Scientist: The target is primosomal replication protein N from unclassified Betaproteobacteria, with the sequence MRRKRLPHPRRPRRRAEPGAGRLAADTQANRVELSGTLAELGPLRHTPAGLPAVEFLIRHASEQVEAGQDRRVNAEIQAIAFDTLARQIAAMQLGTAVKAQGFLAAKSQRSAKLVLHVTNMEFLEGV

The starting minibinder is SKAFFRDPDDLLWWMDYTFGDGELRELLSSLKARGMSLEEVMKKVDGMTEEEVIRFFEDILRES

Backbone model:
């Protein structure tokens, strides 16, 4: 079942009002939602602790509005998933339309390459 | 808990995941220079915790 990963409100109130309840600083915000297709799928791997893991590539194409102008967007992002979700993703067919939710992180503590850590995935078109 | 690598491909994947491109290349070069295969590394780290395995590789990087 999909889970919401937004425990903190974003800009829940006007800035700088005296007497506002509490000031909220959302220093934990790191949420990505991305639709695309499963373009590449690595083999199911296991960490030394035995946790299943799979690396895959999400290919995204859309049209967006930026600064008042339409823009065609194409992107590919490296992704990883763990545990039960990794087993589910490792069994998917390439080309499946998906909607992924997760957070961005460096590939490792020693690399600046970004990877989407997928914590939830929806299958958008199962035909 | 104790680290367990199922095969050399899992070990290599985990090294890449943990250290990244540049340090992985250096590690593989250093292991080759020491005459160590990935299978031998698996035996060497058998029974270590994950933290101890990381330190084993960090020591190799420091000595290269």
């Amino acid at each position: 079942m999909r889970r919401k990963r937004l425990p903190h409100p974003r800009r829940p109130r006007r800035r700088a009002e005296p007497g506002a309840g509490r000031l909220a600083a959302d220093t934990q915000a790191n949420r990505v939602e991305l639709s695309g297709t499963l373009a590449e799928l690595g083999p199911l791997r296991h960490t030394p602790a035995g946790l299943p893991a799979v690396e895959f590539l999400i290919r995204h194409a859309s049209e967006q509005v930026e600064a008042g102008q339409d823009r065609r967007v194409n992107a590919e992002i490296q992704a990883i998933a763990f545990d039960t979700l990794a087993r589910q993703i490792a069994a998917m067919q390439l080309g499946t339309a998906v909607k992924a939710q997760g957070f961005l992180a460096a590939k490792s503590q020693r690399s600046a390459k970004l990877v989407l850590h997928v914590t939830n995935m929806e299958f958008l078109e199962g035909v | 808990s104790k680290a367990f690598f199922r095969d050399p491909d899992d070990l290599l994947w985990w090294m890449d995941y943990t250290f990244g491109d540049g340090e992985l290349r250096e590690l593989l070069s250093s292991l080759k220079a020491r005459g160590m295969s990935l299978e031998e590394v698996m035996k060497k780290v058998d029974g270590m915790t994950e933290e101890e395995v990381i330190r084993f590789f960090e020591d190799i990087l420091r000595e290269s």

Colleague: All structures and binding effects here are predicted from computer models, not measured.

Scientist: Summarise the binding consequence of the variant with A3L, R6K, D9E and D10S.

Colleague: Greatly reduced predicted binding. In the starting design, the binder's Arg6 rests against the target's His46, and its Asp10 forms a salt bridge with the target's Arg45. Serine cannot supply that charge, but the variant has no reliable pose, and no replacement can be singled out.

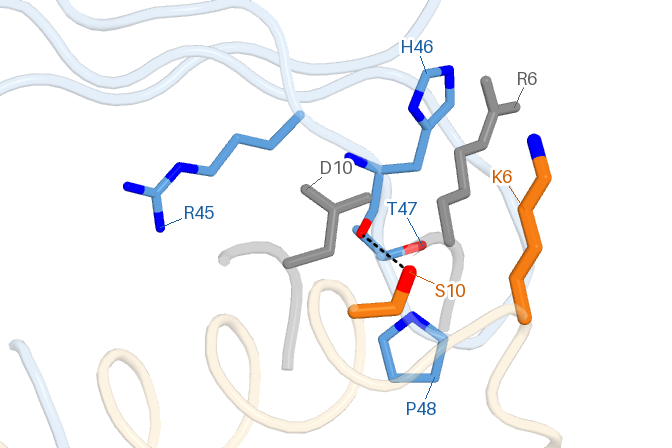
D10S and R6K near the target's Arg45, His46, Thr47 and Pro48, with old side chains gray, new ones orange and target residues blue. These views use one predicted model apiece and draw its polar contacts as dashes; the text goes by what most predictions agree on, which may be fewer bonds.

Scientist: Tighter or looser after K2H, D9E, D10E and T18D?

Colleague: Much looser, in the prediction. Glu10 retains the charge that paired with the target's Arg45, and the other three positions only grazed the target. Even so, the model cannot place this binder confidently, so the cause is unclear.

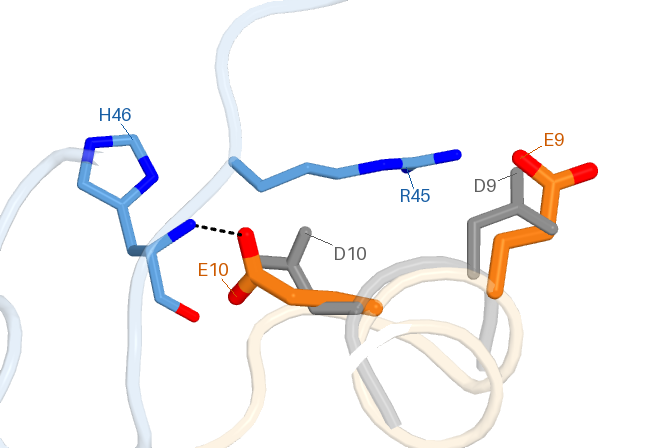
D10E and D9E beside the target's Arg45 and His46.

Scientist: Should R6F go into the affinity-maturation round?

Colleague: No; it is predicted to undermine binding badly. Arg6, in the binder's opening loop, lies against the target's His46, whereas Phe6 finds no lasting contact. The binder's Trp13 gains a hydrogen bond to the target's Glu55, without making up the loss. A rigid ring is probably a poor substitute for arginine's long, polar side chain.

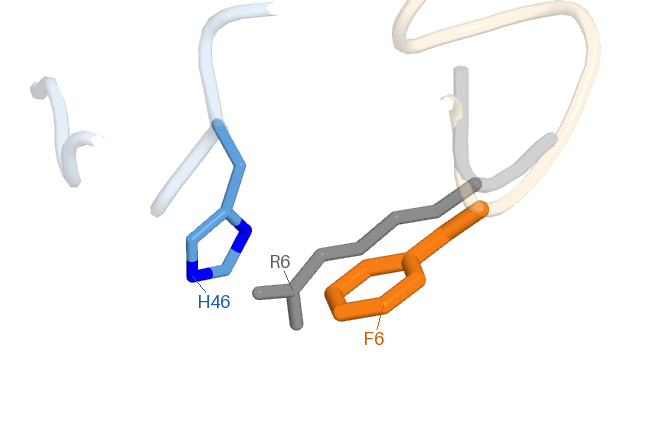
R6F beside the target's His46.

Scientist: Can you tell me whether A3R improves or worsens binding?

Colleague: It worsens predicted binding sharply, leaving no dependable pose. The binder's Ala3 only brushed the target's Pro48, so lost contacts explain little. Bulk or positive charge may be unwelcome in this part of the loop.

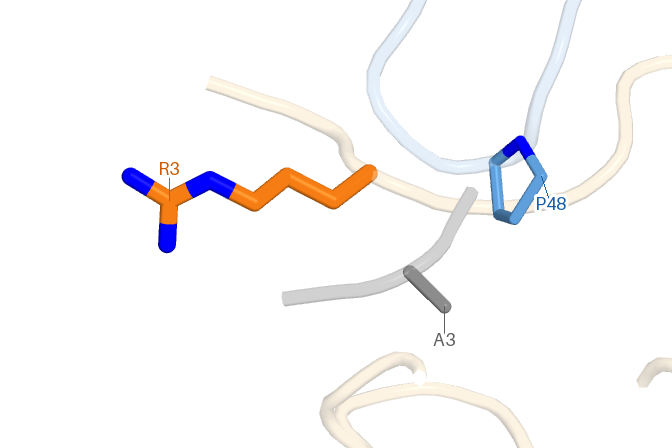
A3R near the target's Pro48, with the variant laid onto the earlier pose.

Scientist: What is the binding consequence of D16T, F19W, E50H and E58F?

Colleague: A large predicted reduction. The binder's Trp19 and Phe58 settle against the target's Arg110, but His50 loses contact with its Pro48. The salt bridges from the binder's Asp16 and Asp21 to the target's Lys107 disappear, although Thr16 makes a backbone hydrogen bond there. The added aromatic packing apparently cannot offset the combined changes.

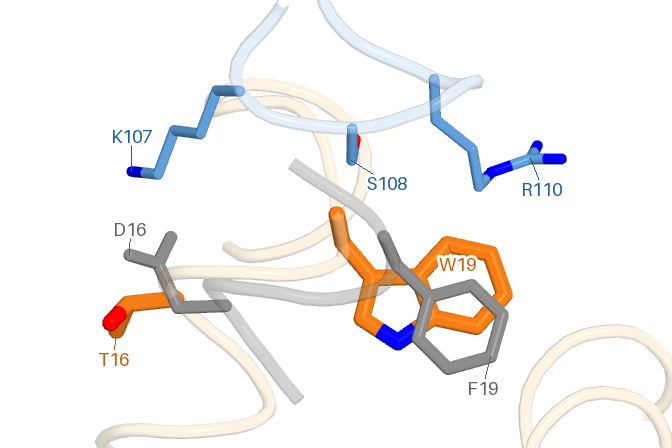
D16T and F19W with the target's Lys107, Ser108 and Arg110.

Scientist: Tighter or looser after F4N?

Colleague: Neither, really, as modelled, so the starting design remains the running best. Asn4 keeps the hydrogen bond to the target's Pro48, which runs between backbones and needs no ring. The binder's Asp10 takes over from Arg6 against the target's His46, while Asp16 loses its salt bridge. These shifts may cancel.

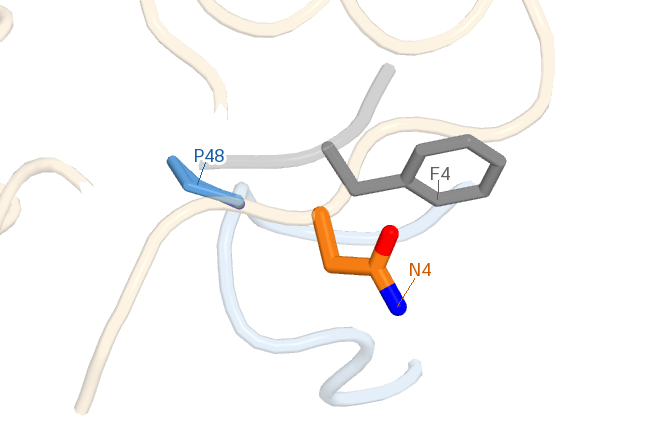
F4N beside the target's Pro48.

Scientist: Should W14Y with E50Y go forward?

Colleague: No; together they are expected to undermine binding. Both binder positions still press on the target's Pro48, and Tyr50 also reaches its Ala49. Tyrosine may cover the proline less well than Trp14 did, but the contacts don't explain the decline.

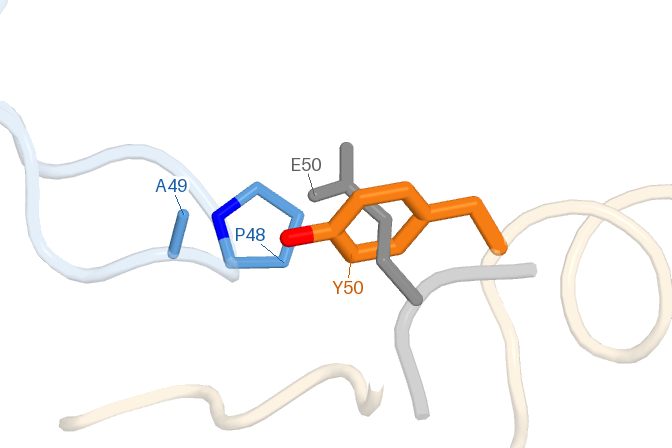
E50Y beside the target's Pro48 and Ala49.

Scientist: Does combining F4W, Y17V, T18L and E23D improve or worsen binding?

Colleague: It worsens predicted binding, and the binder sits differently. Trp4 moves from the target's Pro48 to its Arg45, while Val17 touches its Ile80 and Phe82, as Tyr17 did. The shorter Asp23 lacks Glu23's salt bridge to the target's Arg110, which could be a cause or a consequence of the shift.

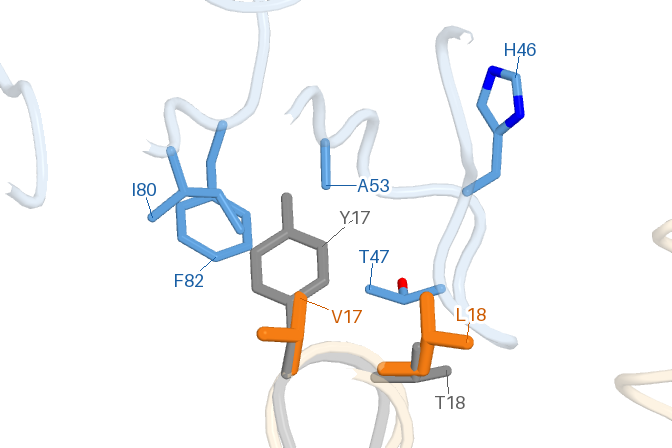
Y17V and T18L near the target's His46, Thr47, Ala53, Ile80 and Phe82, with the old binder laid onto the new pose.

Scientist: Summarise the effect of W13N with F19W.

Colleague: Greatly reduced predicted binding, with no trustworthy pose. Trp13, on the binder's first helix, spans the target's strand residues Arg45, Thr47 and Ala53, while Phe19 hardly touched the target. Small, polar asparagine would leave that patch uncovered, a plausible cause, though Trp19 may contribute.

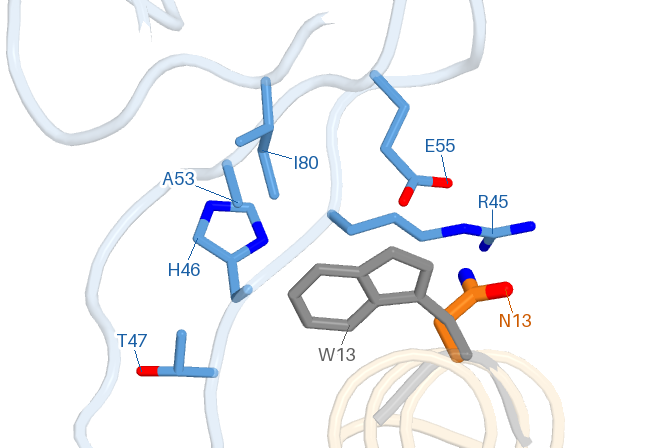
W13N laid onto the earlier pose, near the target's Arg45, Thr47, Ala53 and Glu55.

Scientist: Tighter or looser after D16N and Y17N?

Colleague: Tighter, by prediction, and this becomes the running best. Asn16 trades a salt bridge with the target's Lys107 for a backbone hydrogen bond, and Asn17 gives up tyrosine's packing on its Ile80 and Phe82. The binder's Trp13 now both packs against and hydrogen-bonds to the target's Glu55. Perhaps removing the tyrosine lets the helix settle better, but the two replacements can't be separated.

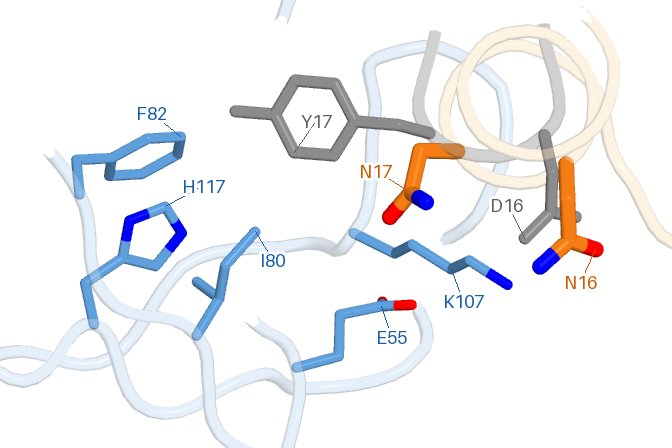
Y17N and D16N with the target's Glu55, Ile80, Phe82 and Lys107.

Scientist: Should F5W, N17F, T18L and E58D join them in affinity maturation?

Colleague: No; they seem to weaken modelled binding severely. Trp5 and Leu18 preserve their predecessors' contacts, and Asp58 still pairs with the target's Arg110, though without packing on it. Phe17 reaches the target's Ile80, but the binder's Trp13 stops packing on the target's Glu55. A ring at 17 may hinder that fit.

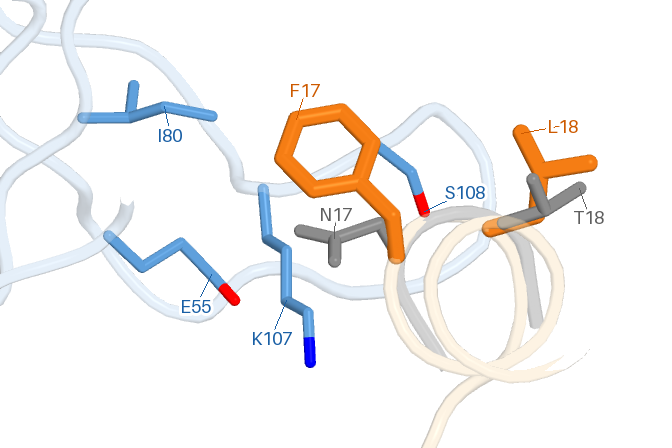
N17F and T18L with the target's Glu55, Ile80, Lys107 and Ser108.

Scientist: Can you tell me whether R6K with E50N improves or worsens binding?

Colleague: It worsens predicted binding greatly, and the pose becomes uncertain. In the running best, Arg6 both lies against and hydrogen-bonds to the target's His46, while Glu50 only skims its Pro48. Lysine keeps the charge but lacks arginine's flat guanidinium group, which may matter, although Asn50 could share the blame.

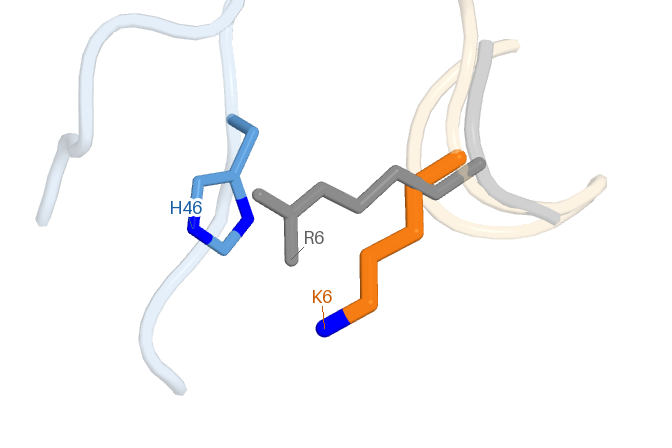
R6K beside the target's His46.

Scientist: What is the consequence of R6E, N16L, G20E and E23D?

Colleague: Much weaker predicted binding, with no convincing pose. The variant reverses the charge beside the target's His46, shortens the acid paired with its Arg110, puts leucine by its Lys107 and removes a flexible binder loop glycine. Any of these could hurt.

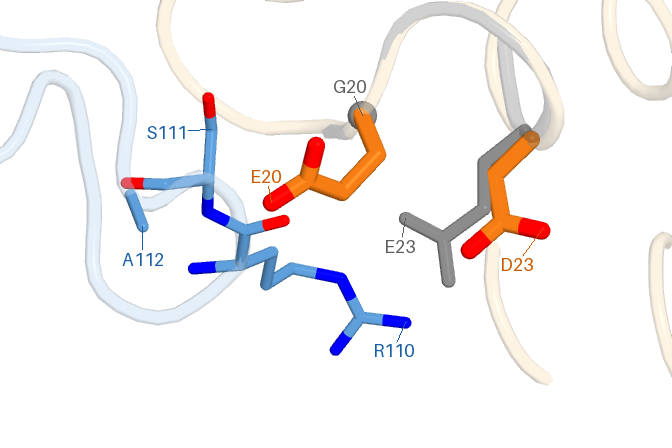
G20E and E23D laid onto the earlier pose, near the target's Arg110, Ser111 and Ala112.

Scientist: Tighter or looser after F4H?

Colleague: Tighter in the model, so His4 joins the running best. It makes the same backbone hydrogen bond to the target's Pro48 as Phe4, and the contacts don't account for the gain. Since asparagine was neutral here in the starting design, polarity alone is an unlikely explanation.

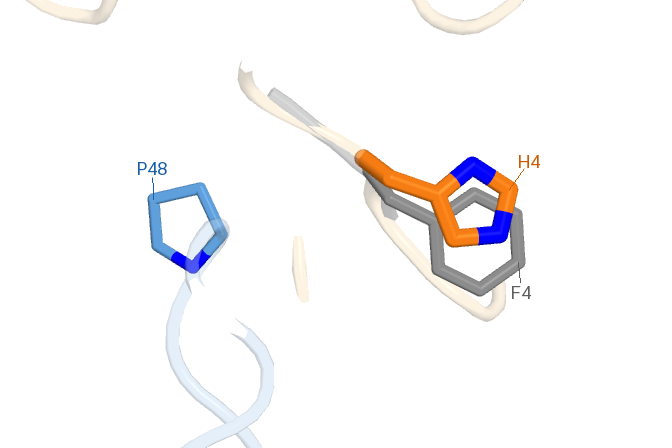
F4H beside the target's Pro48.

Scientist: Should D9E, N17R, T18V and S64Q go into the next round?

Colleague: Yes; they are predicted to boost binding, and all four enter the running best. The longer Glu9 forms a salt bridge with the target's Arg45, which Asp9 only grazed. Arg17 goes beyond asparagine's faint contacts, pairing with the target's Glu55, lying against its Ile80 and making a backbone hydrogen bond to its Ser108. Val18 keeps threonine's backbone bond to Ser108, and Gln64 makes no lasting contact. The new charge pairs are the likeliest source, though none is tested alone.

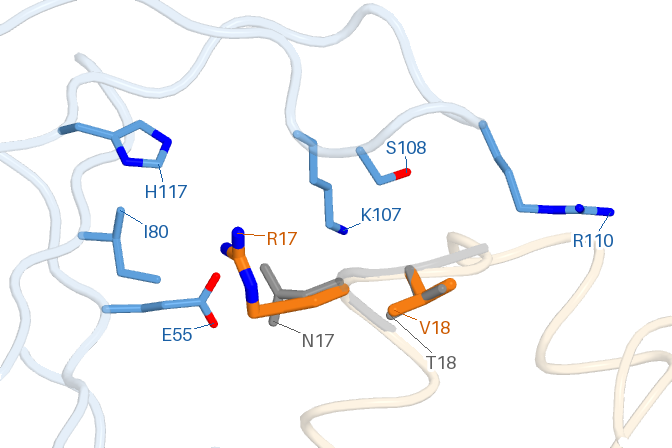
N17R and T18V with the target's Glu55, Ile80, Lys107 and Ser108.

Scientist: Do R6K, W13F, F19I and L61M improve or worsen binding?

Colleague: They worsen predicted binding considerably. Lys6 lets go of the target's His46, and Ile19 no longer packs on its Arg110. Phe13, smaller than tryptophan and lacking its ring NH, loses the target's Thr47 and the hydrogen bond to its Glu55. The binder's Arg17 also loses its salt bridge, so the damage looks widespread.

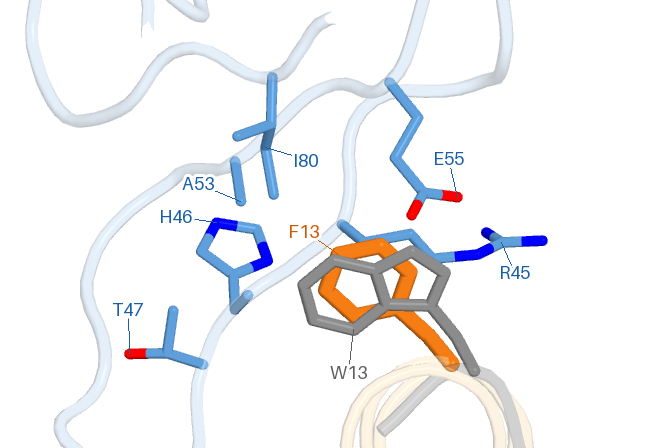
W13F with the target's Arg45, Thr47, Ala53 and Glu55.

Scientist: Summarise the binding consequence of E9K with F19Q.

Colleague: Reduced predicted binding. Lys9 still touches the target's Arg45, but puts like charges together where there was a salt bridge. Gln19 only brushes the target's Arg110, which Phe19 packed against. Both changes plausibly cost something.

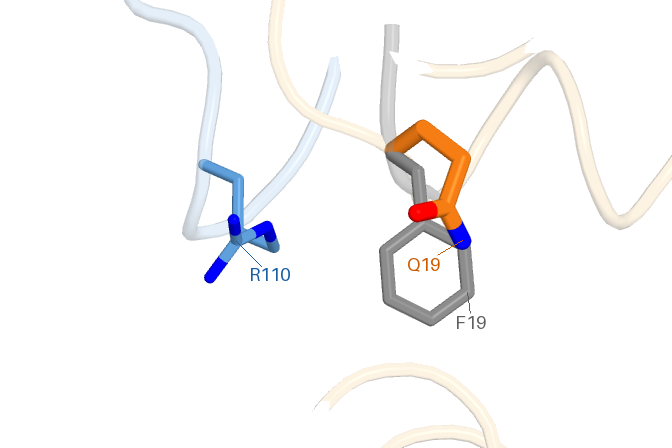
F19Q beside the target's Arg110.

Scientist: Which design is best overall?

Colleague: The one carrying F4H, D9E, D16N, Y17R, T18V and S64Q. Its predicted binding is far better than the start's, and its interface is modelled confidently. Its sequence is SKAHFRDPEDLLWWMNRVFGDGELRELLSSLKARGMSLEEVMKKVDGMTEEEVIRFFEDILREQ

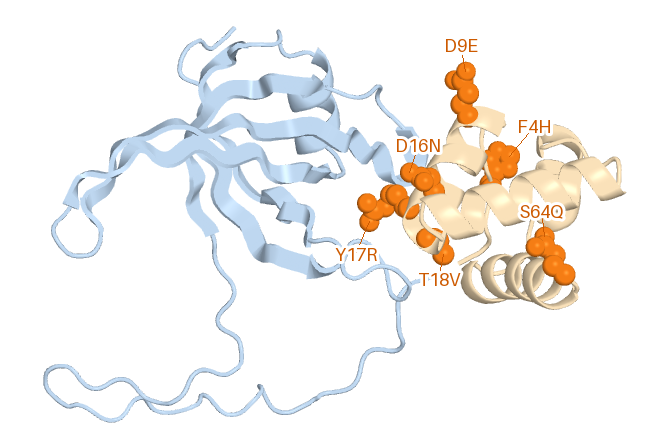
The final complex, with the target pale blue, the binder pale orange and side chains that differ from the start as orange spheres.

Scientist: What does this target want from a binder?

Colleague: The predictions favor tryptophan at binder position 13, covering the target's Arg45, Thr47 and Ala53 and hydrogen-bonding to its Glu55. Around it they favor complementary charges: the binder's Glu9 against Arg45, Arg17 against Glu55, and Glu23 and Glu58 against Arg110, where the binder's Phe19 also packs. The target's His46 is met by Arg6 and Asp10, and its Pro48 by the backbone of His4 and the rings of Phe5 and Trp14. Salt bridges to its Lys107 appear dispensable.

The clearest binder changes to avoid are phenylalanine at 6 and arginine at 3. Other substitutes for Arg6, smaller residues at 13, lysine at 9 and aspartate at 23 also look unfavorable, though each appears only alongside other replacements.